The target is a bacterial protein containing a DUF4440 domain. Its binding site spans a helix, several strands and the tail of the chain, and the binder is an antibody Fv with VH and VL chains. All structures and binding effects described here are computed, and none has been measured.

Target sequence: MNKEQIENLTQHWINTLGTQSPEQVVNLYTDDAILIPTVSNEIRESKEAKLNYFETFLQKKPKANIIESTVTLNADGATHTGKYVFNLETDQGEKSVTCRFTFQFKQIENGEWKITHHHSSLNPEN

Starting antibody: VH: QVQLQQPGTELVKPGASVKLSCKASGYTSTRYPMHWVKQRPGQGLEWIGHIFSTNDNANYNEKFKRMATLTVDKSSSTAYMQLSSLTSEDSAVYYCARGNYKRRVAATYWGQGTSVTVSS VL: EIQMTQTTSSLSASLGDRVTISCRASQDVDNELNWYQQKPDGTVKLLIYYTNKLESGVPSRFSGSGSGTDYSLTISNLEQEDIATYFCQQLKDLKGTFGGGTKLEIK

Backbone model:
Amino acid sequence: MNKEQIENLTQHWINTLGTQSPEQVVNLYTDDAILIPTVSNEIRESKEAKLNYFETFLQKKPKANIIESTVTLNADGATHTGKYVFNLETDQGEKSVTCRFTFQFKQIENGEWKITHHHSSLNPEN
Amino acid sequence: QVQLQQPGTELVKPGASVKLSCKASGYTSTRYPMHWVKQRPGQGLEWIGHIFSTNDNANYNEKFKRMATLTVDKSSSTAYMQLSSLTSEDSAVYYCARGNYKRRVAATYWGQGTSVTVSS
Amino acid sequence: EIQMTQTTSSLSASLGDRVTISCRASQDVDNELNWYQQKPDGTVKLLIYYTNKLESGVPSRFSGSGSGTDYSLTISNLEQEDIATYFCQQLKDLKGTFGGGTKLEIK
């Protein structure tokens, strides 16, 4: 797996948001993957907790594009860090917001690559 | 070497629509946006918007959102901008320019522009 | 919409001079600020991205600086080929805005 292929994994996650299916998004993660989402105090450590998060988040009809990308290849996986810009539907119309991300990917026994850790945060203010 | 090919001129009647093309050749990544930029004679550059071919996501300058539509045909590596309900104020040169995320999406390669004239 | 202002629309200088072109944003653009050169024949190229990063192939006499709302392009040791119009552009949150441009002429 090279760096471009790892970037394609994150792009696939982005494109899967467009399906509007929380199940399809969560299936990109391992069941015990840790999700630290931008707009929730709760760290999501189970499949059900991640599903609950995306049921709410996908109501905003998110679209995203990567604007900054760094890939580190590891012995047992890869880490993709960077920034993406979300376009979100809100009560006050469409809003664009830049977020920082970290994805950790590992290859599982059947050869598939899955997300094992995902952190997303707003750019800090103040 | 990346090159962007645009038609040189388009003559359009008031009230009509025009679809401008921008064909990419050379090494081109589909993860980057294609920008579109307007320049009236003797005036500065105005950003119209951009589109990513990876998810067809487009962002527009609010001034152009009601008249411009950006699309991409991945199979031909061609970006399109449709401009509708044209008036003489829309007579301008329209550039396409490819962004590069290694340059923070800045427009690194520019076409030579299409000169659009809206005239009776 | 973020407004970008280049208060100097036209600038005359001599060969060998050091010139500075200013650009001001109506709000913080998080260093997402680019500089473009447009030659008299209409050709446009990127000079500087992300405030101070020099694009490949651009002479080192070009440099950028700034933060927040105030940004500058500096050209040291001005040469004849630098006759052009210079535009700043912000791209915060993937929404772009150009400044009005500064036309540089050689005396």

Residues are numbered sequentially along each chain. At the start, VH meets the target's helix at Glu7, Asn8 and Gln11 and its strands around Asn65, Ile67 and Glu68, while VL reaches target Ile67, Val85, Ser96 and Thr98. Each step mutates the template, meaning the best design so far, and is compared with it.

What does VH N55D do? Predicted binding is much weaker. In the template, this CDR-H2 asparagine hydrogen-bonds to target Asn65 and the backbone of Ala64, but the variant cannot be placed reliably. Aspartate has the same size, so the likely trouble is its charge and the loss of the amide's hydrogen-bond donor.

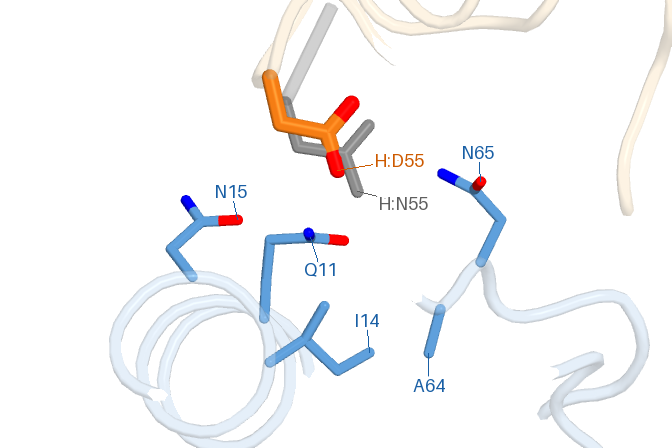
VH N55D, overlaid on the template's pose near target Gln11, Ile14, Asn15, Ala64 and Asn65, with the old side chain gray, the new one orange and target residues blue. Throughout, dashed lines are the polar contacts of just the one model drawn; the text goes by what most predictions agree on, which may be fewer bonds.

How does VL K92L fare? It sharply weakens predicted binding. This CDR-L3 lysine has no lasting contact with the target, yet leucine leaves the complex without a dependable pose. The contacts do not explain the loss.

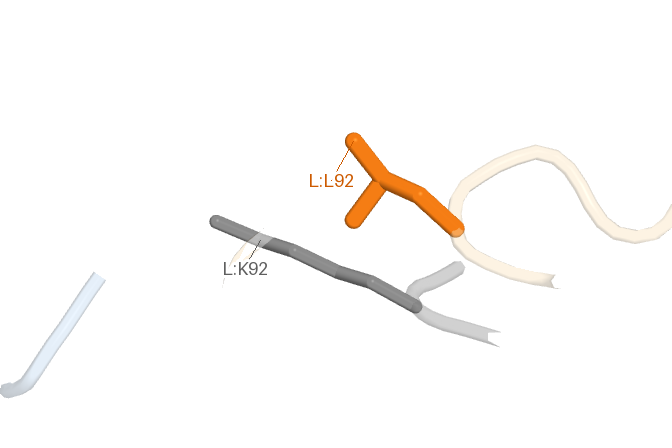
VL K92L, with no target residue near enough to draw.

What follows from VH F52Y? Predicted binding is again far weaker. The CDR-H2 phenylalanine rests against target Asn65, and with tyrosine no convincing pose emerges. The added hydroxyl may lack room or a hydrogen-bond partner.

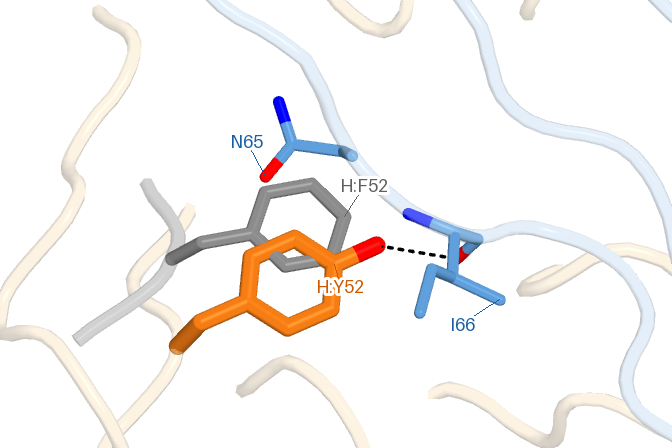
VH F52Y beside target Asn65 and Ile66.

What happens with VH V105F? Predicted binding is about the same. Both side chains lie against target Ile67, so this CDR-H3 position appears to have space for a ring. Elsewhere, gains and losses may cancel: VH Tyr101, for example, trades target Glu7 and Ser69 for Ile67. The template stays.

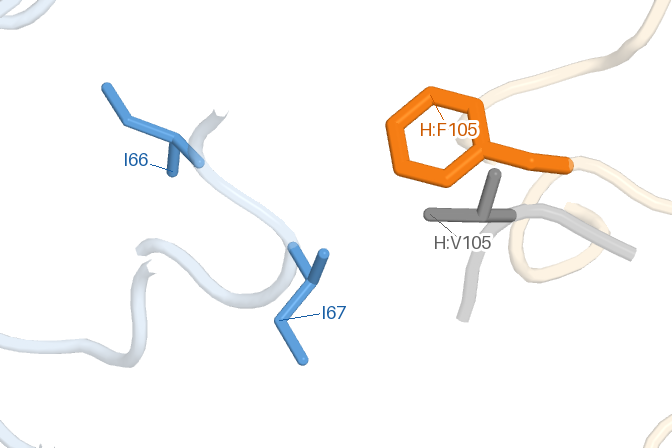
VH V105F beside target Ile66 and Ile67.

And VH A58M? It leaves predicted binding essentially unchanged. Alanine and methionine alike only graze target Asn87 from CDR-H2, so the extra length finds no evident use and is not kept.

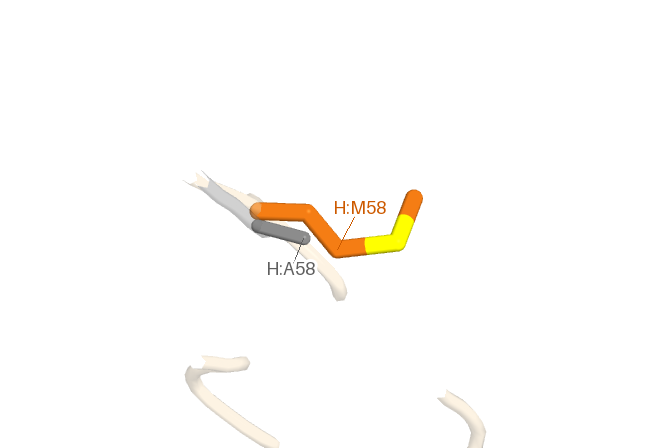
VH A58M, with no target residue within drawing range.

What is the effect of VH R31G? Predicted binding holds roughly level. The CDR-H1 arginine forms a salt bridge with target Glu7 and a hydrogen bond to Asn8, and glycine gives up both. Such polar pairs may add little when water can satisfy the same groups. The template retains arginine.

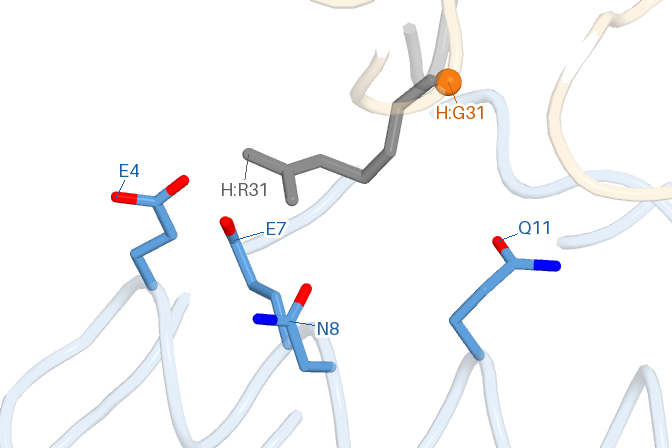
VH R31G near target Glu4, Glu7, Asn8 and Gln11.

What does VL D28R bring? Predicted binding is stronger, and this becomes the template. The CDR-L1 aspartate has no stable target contact, whereas arginine reaches Asn126 at the target's tail. Its length probably helps, and a positive charge may suit the neighborhood of target Glu125.

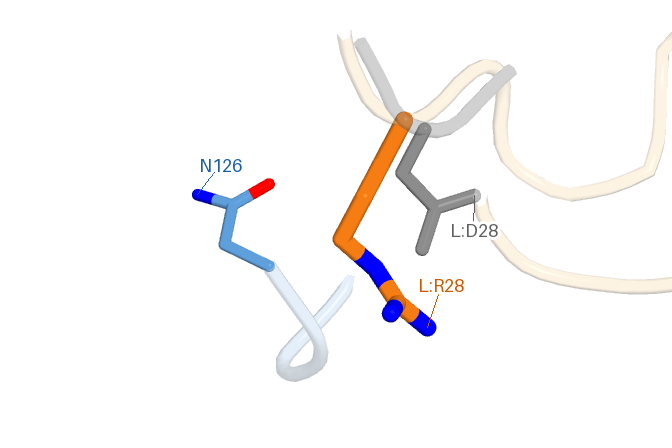
VL D28R beside target Asn126.

How does VH V105N + VL D30S compare? The pair strengthens predicted binding and is carried forward. VH Asn105 only brushes target Ile66 and Ile67, where valine packed against Ile67. In CDR-L1, serine skims the target's tail much as aspartate did, but without a negative charge near Glu125. Relief of that repulsion is plausible, although neither mutation is tested alone and VL Asp93 loses its bond to the backbone of target Thr98.

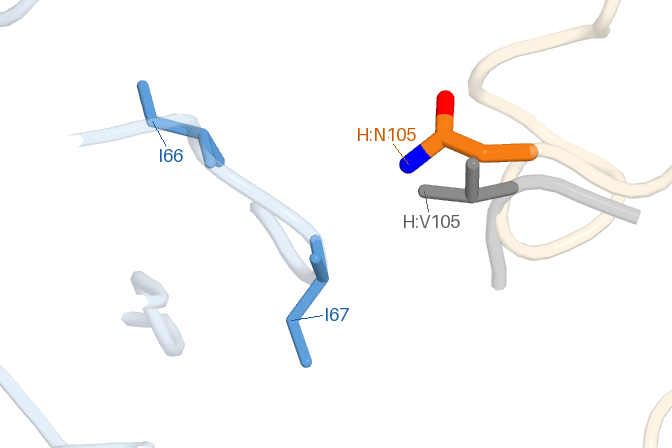
VH V105N beside target Ile66 and Ile67.

What about VH T54R + VH R104K? Predicted binding is weaker. In CDR-H2, Arg54 still rests on target Gln11 and bonds to Asn8, but threonine's backbone bond to Asn15 is gone. In CDR-H3, Lys104 keeps the salt bridge to target Glu68 without arginine's packing against it. Other contacts shift too, including the loss of VL Leu94's packing on target Val85, so the blame cannot be assigned to either mutation.

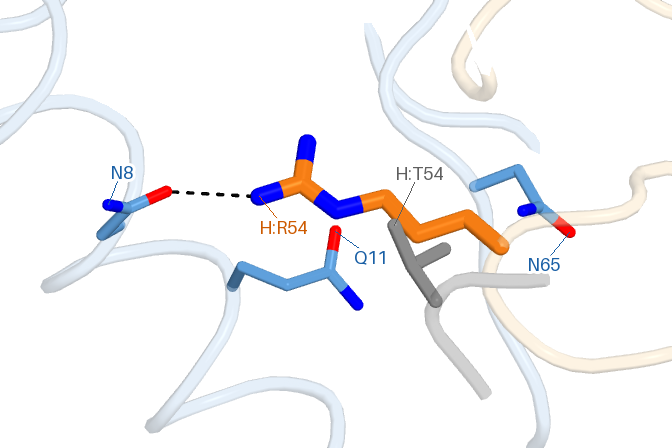
VH T54R near target Asn8, Gln11 and Asn65.

Where does VH R104E lead? Predicted binding becomes far weaker. Arginine pairs with target Glu68 despite lying close to the positive Lys83, while glutamate holds on to neither. Glu68 seems to be the partner that matters, and reversing the charge probably turns attraction into repulsion.

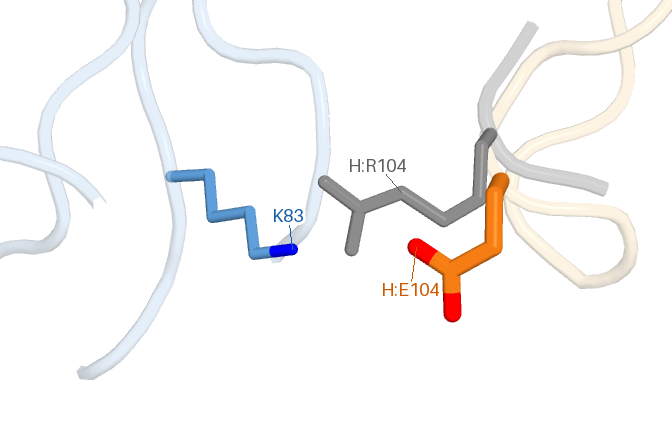
VH R104E near target Lys83, with the template overlaid on the variant's pose.

What comes of VL D93E? There is little change in predicted binding, and aspartate stays. The longer CDR-L3 acid preserves the contacts with target Ser96 and Thr98, and it also reaches Val85, Val97 and the Thr98 backbone. The cost of ordering a more flexible side chain may offset these gains.

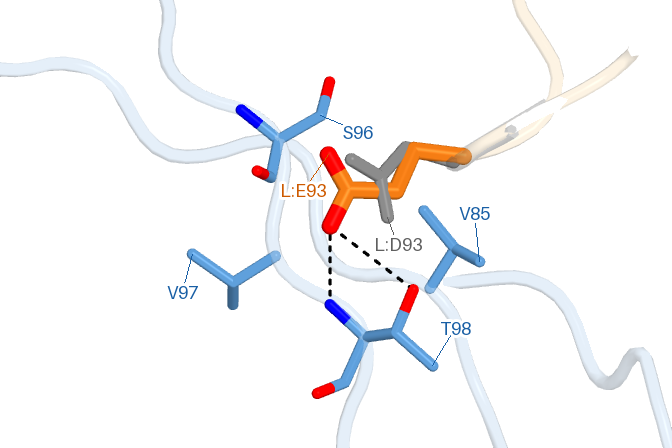
VL D93E among target Val85, Ser96, Val97 and Thr98.

What does VH P33V change? It gives stronger predicted binding and joins the template. Neither residue at this CDR-H1 position steadily touches the target. However, VH Tyr101 now packs against target Ile67, and VH Asn105 bonds to the backbone of Ile66. The benefit is presumably indirect, with the replacement of proline letting neighboring CDR-H3 settle against the strand.

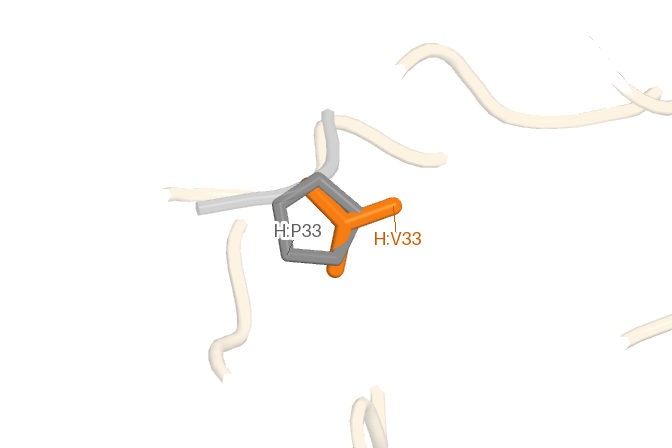
VH P33V, with no target residue close enough to show.

How does VL L94F turn out? Predicted binding is much weaker. The CDR-L3 leucine sits against target Ile67 and Val85, and phenylalanine touches these and Asn65 as well. Although new hydrogen bonds appear elsewhere, VH Asn105 loses its hold on the target's Ile66 backbone. The ring may be too bulky for this spot.

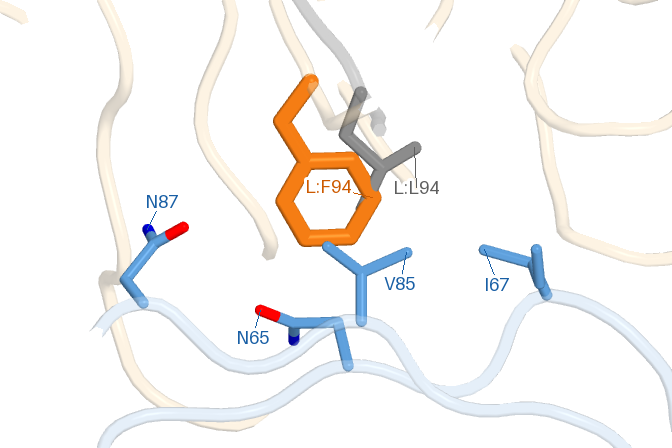
VL L94F among target Asn65, Ile67, Val85 and Asn87.

What results from VH F52Y + VL R28E? The pair greatly weakens predicted binding. In the template, VH Phe52 lies against target Asn65, and VL Arg28 packs against Asn126 and bonds to its backbone. The variant has no trustworthy pose. F52Y alone was similarly damaging earlier, so the contribution of R28E is unknown.

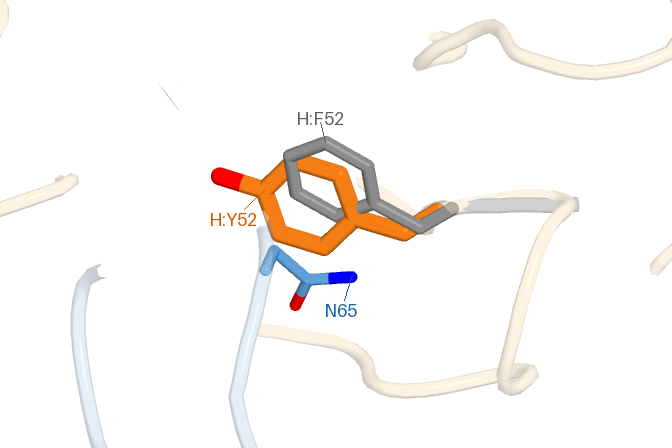
VH F52Y beside target Asn65, with the variant overlaid on the template's pose.

The best design carries VH P33V + VH V105N + VL D28R + VL D30S. Its predicted binding is far stronger than the starting antibody's, and its interface is modelled with confidence.

Final antibody: VH: QVQLQQPGTELVKPGASVKLSCKASGYTSTRYVMHWVKQRPGQGLEWIGHIFSTNDNANYNEKFKRMATLTVDKSSSTAYMQLSSLTSEDSAVYYCARGNYKRRNAATYWGQGTSVTVSS VL: EIQMTQTTSSLSASLGDRVTISCRASQRVSNELNWYQQKPDGTVKLLIYYTNKLESGVPSRFSGSGSGTDYSLTISNLEQEDIATYFCQQLKDLKGTFGGGTKLEIK

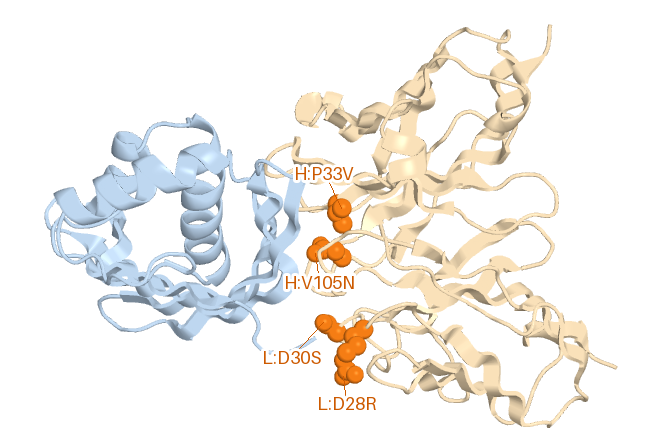
The final complex, with the target pale blue, the antibody pale orange and the side chains that differ from the start as orange spheres.

The predictions favor a binder that holds the target's strands with closely fitted side chains: phenylalanine at VH 52 and a neutral amide at VH 55 around target Asn65, leucine at VL 94 against Ile67 and Val85, and a positive residue at VH 104 facing Glu68. Arginine at VL 28 extends the interface to the target's tail, and valine at VH 33 seems to help indirectly. Asparagine at VH 105 and serine at VL 30 are favored as a pair, while VH 31, VH 58 and VL 93 tolerate the replacements tried. The predictions argue against acids at VH 55 or 104, tyrosine at VH 52, phenylalanine at VL 94, leucine at VL 92, and the combination VH T54R + VH R104K.